Editing a minibinder against petunia chalcone-flavanone isomerase B

The starting design is a 66-residue minibinder that lays two helices across strands and loops of its target, chalcone-flavanone isomerase B from Petunia hybrida. All structures and outcomes here are computed predictions, not laboratory measurements.

Target sequence: MSPSVSVTKVQVENYVFPPTVKPPASTKTLFLGGAGHRGLDVEGKFVKFTVIGVYLEESAVQFLAPKWKGKSAEELIHSVDFFRDIVTGPFEKFTRVRFILPLTGKQFSEKVAENCVAHWKATGTYSDAGSRAIEKFLNVVKSETFLPGASILFTQSPLGSLTISFTKDDSISEAGNAVIENKQFSEAVLETIIGEHGVSPAAKCSIAARMSELFKNSLF

Starting design: MTEKEREFFDLVQEFLKVRGKLQFLEDFMAEFGLEDMEELREIRDKIRSRLNELTDEVQEWQKAMK

The two are predicted to dock like this:
């Protein structure tokens, strides 16, 4: 494989997202689409909980460019369809969620599940298969403790599997801790981060700016 | 888990618990039109004060962990 995509690393808080990564359970090297924090406003104070990096297979640039080349970063960040095309595109994605505040796996996974269900209900796509994927996800994650610096990692195959991995430091394991075979859930996990009601506007902003630049260099 | 990690973990758990109590109380007061009930406002204000203290502590711990 001969990568043609060159991007910069991104620092969010004290954590660096390298420009490329080889995800757990993957044979591919992915590039950093963008990174940003996730937080909450608590009585007028903004409290950051996690920092999130979203990585894409290099083919994503060529897949997305025909429709999105020529749009400014501002146009991309305000386009629900742009992020939807990333979420559903036929390329591998990898998401690293790195904890700033210590949380239990139960706290994290229940919030992800809640957001996935809300998305499916809003789009009329809730299913028994999706519900069972969520049940498996909750069972895989609930026993974890995420201390500061720890990560939950999502390797998202375009063929519909989601590999879930855990690390306590900067490392990325070669193998995943669990696999969930459900395309709808795999897509929903990323949708809840960068989609219409995604939890990380900062990550969306980063992706829009960086992809806009990459499209300028696209031959398409 | 080190002692410092356990202390931070416990702090964040208390922060989240108190935030949840405030959210529940505020939702309850709004749904039933009880915003003018002095007894509930006093409880809400005590919870908010505690939440503000915990938020400051969480943010100080985040700085110390850098």
């Amino acid at each position: 494989m001969s990568p043609s995509v060159s991007v910069t690393k991104v620092q969010v808080e004290n954590y660096v997202f390298p420009p490329t990564v080889k995800p757990p359970a993957s044979t591919k090297t992915l590039f950093l689409g963008g990174a940003g924090h996730r937080g909450l406003d608590v009585e007028g104070k903004f409290v950051k909980f996690t920092v999130i990096g979203v990585y894409l297979e290099e083919s994503a640039v060529q897949f997305l460019a025909p429709k999105w080349k020529g749009k400014s970063a501002e146009e991309l960040i305000h386009s629900v369809d742009f992020f939807r095309d990333i979420v559903t595109g036929p390329f591998e994605k990898f998401t690293r969620v790195r904890f700033i505040l210590p949380l239990t796996g139960k706290q994290f996974s229940e919030k992800v599940a809640e957001n996935c269900v809300a998305h499916w209900k809003a789009t009329g796509t809730y299913s028994d298969a999706g519900s069972r994927a969520i049940e498996k996800f909750l069972n895989v994650v609930k026993s974890e403790t995420f201390l500061p610096g720890a990560s939950i990692l999502f390797t998202q195959s375009p063929l519909g599997s989601l590999t879930i991995s855990f690390t306590k430091d900067d490392s990325i394991s070669e193998a995943g801790n669990a696999v969930i075979e459900n395309k709808q859930f795999s897509e929903a996990v990323l949708e809840t981060i960068i989609g219409e009601h995604g939890v990380s506007p900062a990550a969306k902003c980063s992706i829009a700016a960086r992809m806009s630049e990459l499209f300028k260099n696209s031959l398409f | 888990m080190t002692e410092k990690e356990r202390e931070f973990f416990d702090l964040v758990q208390e922060f989240l618990k108190v935030r949840g109590k405030l959210q529940f109380l505020e939702d309850f007061m709004a749904e039933f039109g009880l915003e003018d009930m002095e007894e509930l406002r006093e409880i809400r204000d005590k919870i908010r004060s505690r939440l503000n203290e915990l938020t400051d502590e969480v943010q100080e711990w985040q700085k110390a962990m850098k």

On the binder's first helix, F8, F9 and V12 gather around target P102, F15 and L16 cover target V42, V47 and F49, and Q13 hydrogen-bonds to target Q107. The second helix adds salt bridges from R48 to target E43 and from D56 to target K45, while Q59 and Q62 bond to the target's backbone.

Each step makes edits to the reference, the best binder so far.

Q: True or false: L22F with W61M leaves the starting design's predicted binding unchanged.

A: False; it improves slightly, and both edits enter the reference. Binder F22 rests against target E43 as leucine did, perhaps offering it a broader surface. Binder position 61 has no lasting contact before or after, but neither edit can be credited alone.

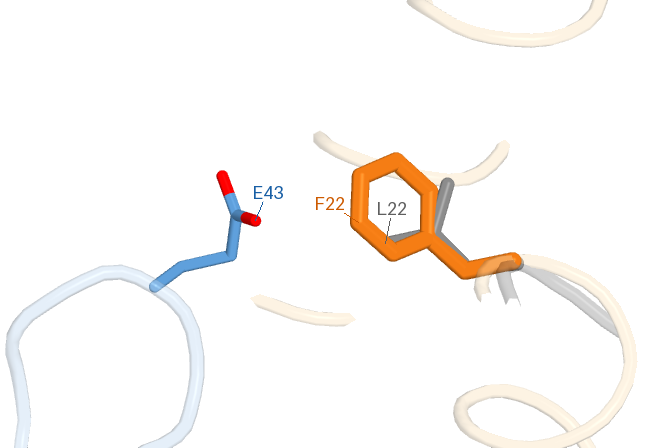
L22F beside target E43, with the old side chain gray, the new one orange and the target blue. The close-ups each come from a single predicted structure, whose polar contacts are dashed; the discussion ignores those that don't recur across predictions.

Q: After K21Q, M37D and K66Q, does the binder bind more or less avidly?

A: Slightly more avidly, by prediction, and all three are kept. Binder Q66 stays against target N14 but gives up lysine's salt bridge to target E13, so that bridge appears dispensable. The other two positions have no steady hold on the target either way.

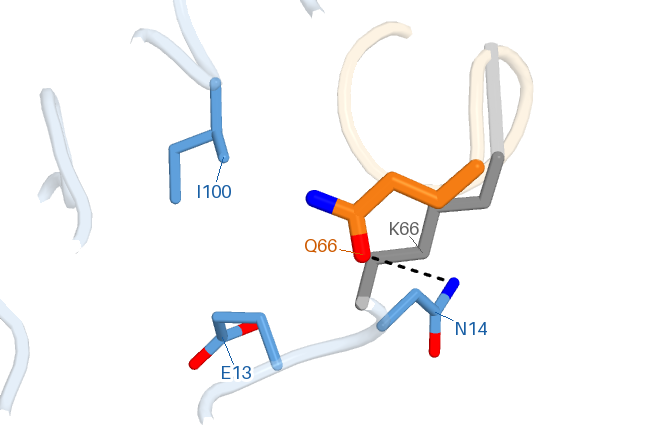
K66Q with target E13, N14 and I100.

Q: If F22L and Q66K were the only differences from the reference, would binding remain the same?

A: No, it is predicted to fall sharply, and the reference stands. Binder K66 regains the bridge to target E13, but L22 only grazes target E43. Binder R48 loses both its packing and its salt bridge with that glutamate, which binder L51 and N52 now touch. The ring of F22 may help organize this corner.

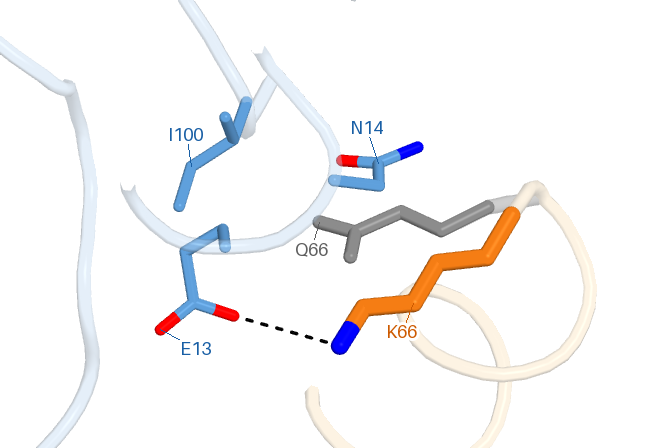
Q66K with target E13, N14 and I100.

Q: True or false: M1L with Q62E changes binding very little.

A: False; predicted binding deteriorates, and neither edit is kept. Binder L1 meets target L147 as methionine did. Binder E62 lies against target I100 and L101 but lacks glutamine's hydrogen bonds to the backbone of target K48 and I100. A negative charge may be costly beside these nonpolar side chains.

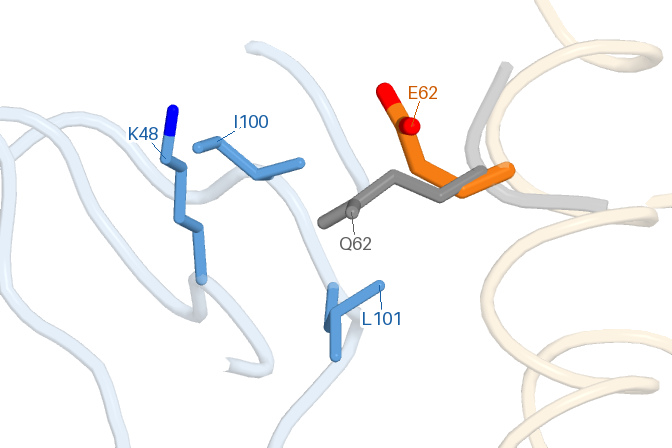
Q62E with target K48, I100 and L101.

Q: Do Q13L and R19L make the binder hold on more or less avidly?

A: Far less avidly in the prediction, so both are dropped. Binder L13 cannot make glutamine's hydrogen bond to target Q107, and position 19 only skims target L40 and V42 with either side chain. Binder F15, R48 and Q62 also lose contacts. The missing bond to target Q107 is a plausible cause, though it is not isolated.

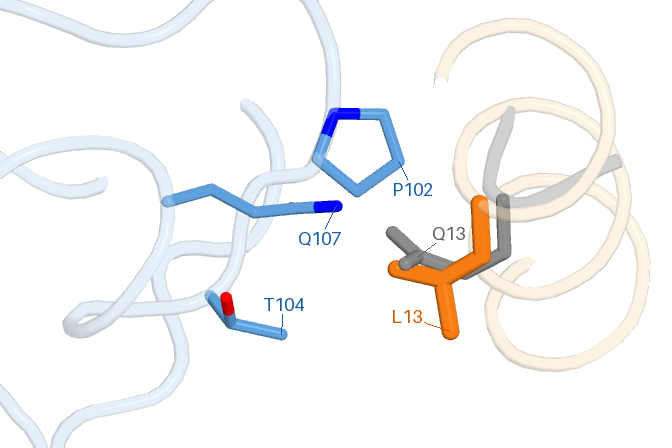
Q13L with target P102, T104 and Q107.

Q: Would binding stay the same with only E3K, Q23R and Q59I added?

A: No, it is expected to decrease, and the reference stays. Binder I59 trades a hydrogen bond to the backbone of target F46 for packing against target V47, which binder F15 stops touching. Binder F9 also leaves target T145. Positions 3 and 23 of the binder remain outside the interface, so the trade at 59 is the likelier cause.

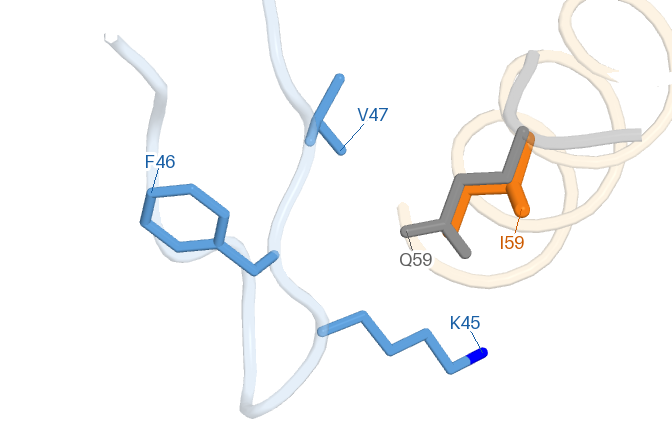
Q59I with target K45, F46 and V47.

Q: True or false: E5V with Q62D makes little difference to binding.

A: False; computed binding weakens, and both edits are discarded. Binder V5 settles against target L147, which glutamate hardly reached. Binder D62 still touches target L101 but loses the backbone bonds, and binder F9 parts from target T145. As with Q62E, an acid may be unwelcome here.

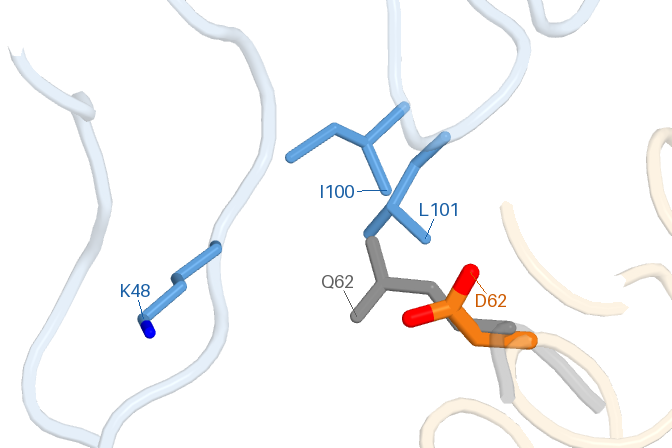
Q62D with target K48, I100 and L101.

Q: After F32N and E35L, is the target bound more or less avidly?

A: Slightly more avidly, as modelled, and both edits join the reference. Neither position engages the target steadily before or after, so the contacts do not explain the gain.

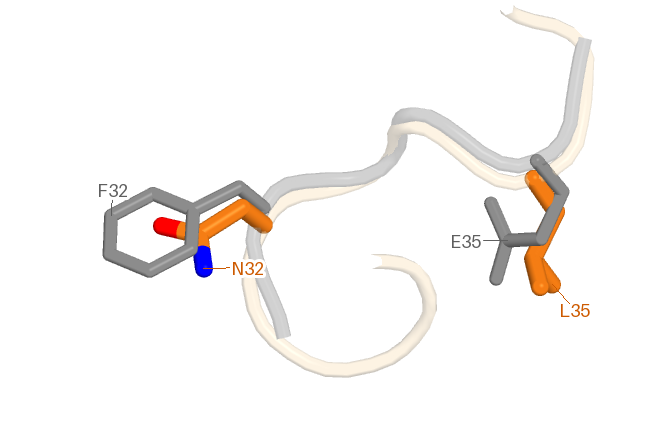
F32N and E35L, with no target residue near enough to draw.

Q: If M1F, F8W and L16W were the only changes, would binding hold steady?

A: No, predicted binding drops steeply, and none is kept. All three larger side chains retain their partners, and binder W16 also reaches target L40. Among other shifts, binder V12 loses target L101 and binder Q62 loses its bond to target K48. The added bulk may keep neighboring residues from seating well.

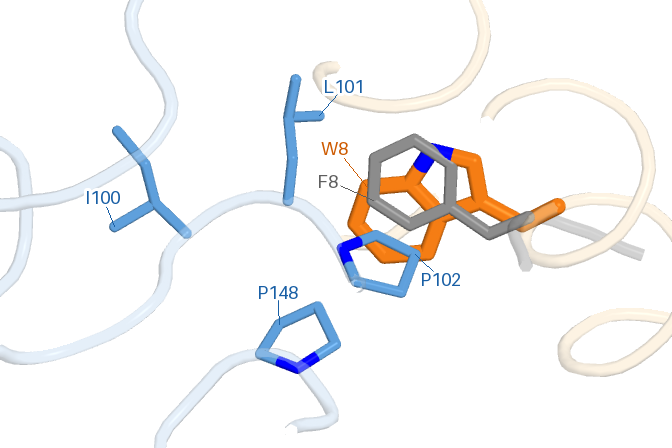
F8W with target I100, L101, P102 and P148.

Q: True or false: R19V with Q66T leaves binding much as it is.

A: False; modelled binding worsens, and the reference is retained. In the current reference, binder R19 leans on target L40 and binder Q66 on target N14. Their shorter, branched replacements scarcely reach those partners, suggesting that length matters at one or both positions.

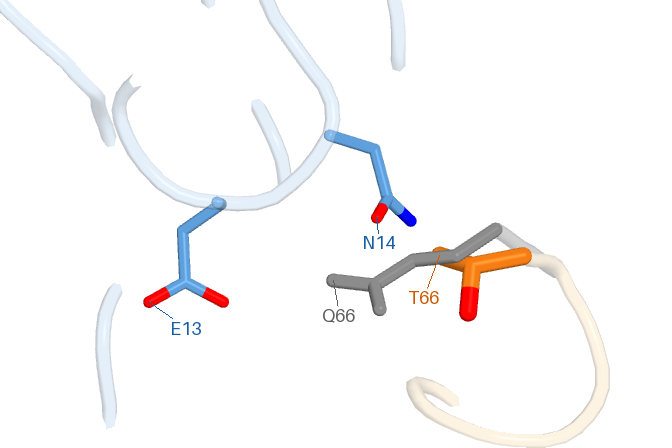
Q66T with target E13 and N14.

Q: After E31N and R41I, is binding more or less avid?

A: Apparently neither; predicted binding is about the same, and the edits are not adopted. Neither position has a lasting target contact in either form. Elsewhere, binder Q62 and Q66 gain contacts while V12 and F15 lose some, shifts that may offset each other.

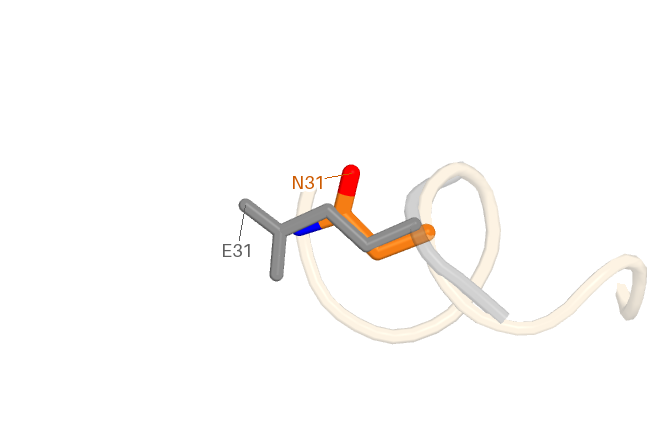
E31N, with no target residue near enough to draw.

Q: If only V12Y and Q13H set the binder apart from the reference, would binding remain the same?

A: No, the prediction is far worse, and both are rejected. In the reference, binder V12 sits against target L101 and P102, and binder Q13 bonds to target Q107. The edited binder cannot be placed reliably, so its contacts are unknown. Tyrosine may be too large for valine's space, histidine may fail to replace the bond, or both.

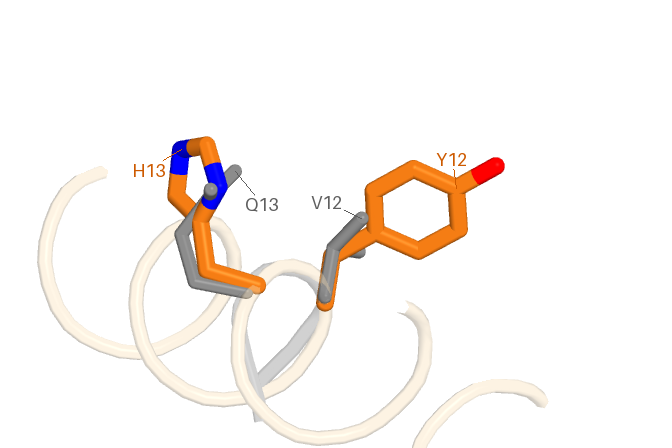
V12Y and Q13H, with the old binder laid onto the new pose and no target residue near enough to draw.

Q: True or false: F8W with F22R has very little effect on binding.

A: False; predicted binding declines, and neither edit stays. Binder W8 adds target I100 to its partners. Binder R22 replaces the ring's packing against target E43 with a salt bridge, while binder R48 stops packing there and binder Q62 loses its bond to target I100. The new contacts may come at the expense of the existing fit.

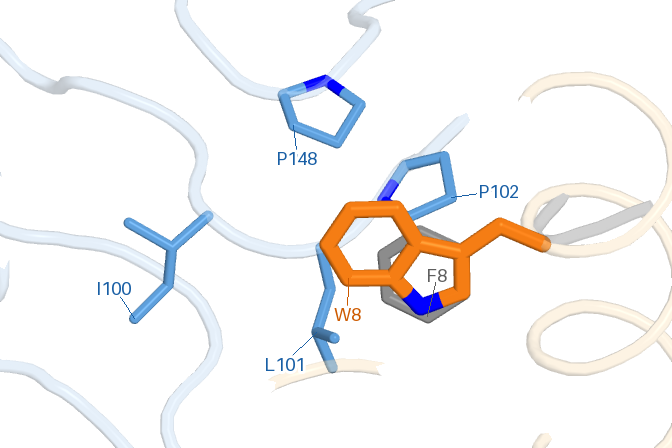
F8W with target I100, L101, P102 and P148.

Q: With Q62A and A64I, does the binder bind more or less avidly?

A: Slightly more avidly, the prediction suggests, and this becomes the reference. Binder A62 gives up the backbone bonds to target K48 and I100 and only brushes target I100 and L101. Binder position 64 stays out of steady contact, while Q59 gains packing against target V47. Those bonds thus seem dispensable, which points toward charge as the trouble with E62 and D62, though each came with another edit.

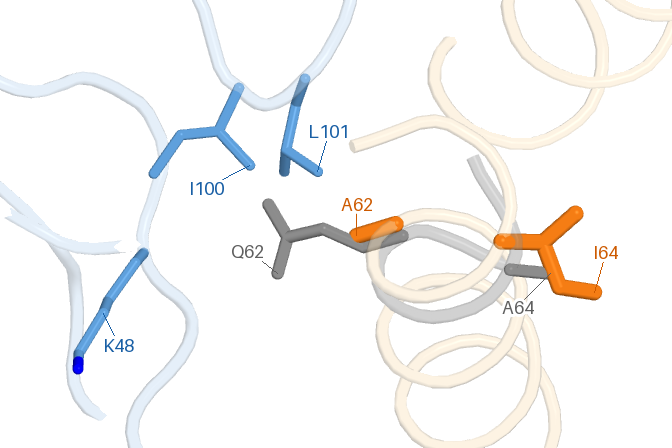
Q62A and A64I with target K48, I100 and L101.

Q: If F22Y, D56Q and A62Q were the only differences, would binding be unchanged?

A: No, it is computed to decrease, and the reference holds. Binder Y22 adds a hydrogen bond to target E43, and Q62 recovers one to the backbone of target K48. However, neutral Q56 loses aspartate's salt bridge to target K45, and binder V12 and Q59 lose packing. These losses may outweigh the added bonds.

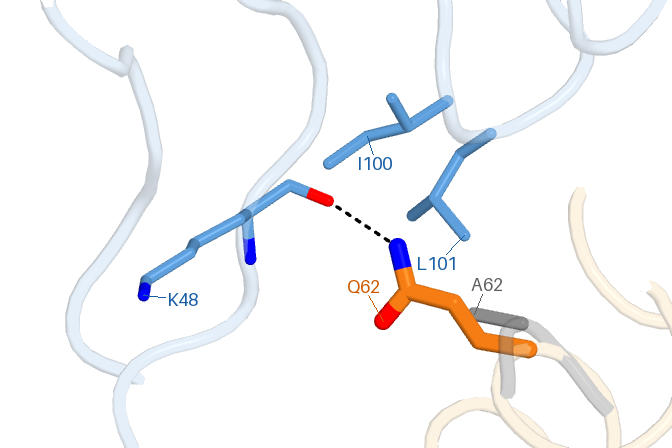
A62Q with target K48, I100 and L101.

The best design overall is the reference set by Q62A and A64I, which also carries K21Q, L22F, F32N, E35L, M37D, W61M and K66Q. Its slight gains add up to predicted binding far better than the start's, and its interface is modelled with confidence.

Final design: MTEKEREFFDLVQEFLKVRGQFQFLEDFMAENGLLDDEELREIRDKIRSRLNELTDEVQEMAKIMQ

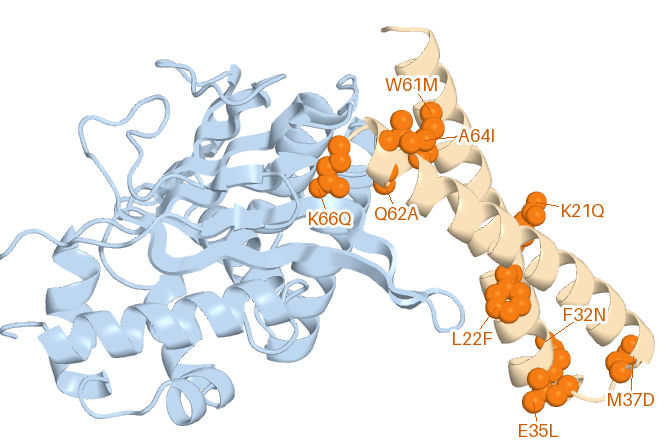
The whole final complex, with the target pale blue, the binder pale orange and side chains that differ from the start as orange spheres.

Against this target, the predictions favor a nonpolar face on the binder's first helix, with F8, F9 and V12 around target P102, and F15 and L16 over target V42, V47 and F49. Binder L51 and V58 extend that face from the second helix. Around it they favor polar partners: Q13 for target Q107, Q59 for the backbone of target F46, a positive R48 for target E43 and a negative D56 for target K45. The best binder also has phenylalanine at 22, a small neutral residue at 62 and glutamine at 66.

Because the edits come in groups, advice on any single position is an inference. The predictions disfavor bulkier rings at binder positions 8, 12 and 16, acids at 62, shorter side chains at 19 and 66, and replacing the polar partners at 13, 56 and 59. They favor preserving the existing fit over adding contacts that disturb it.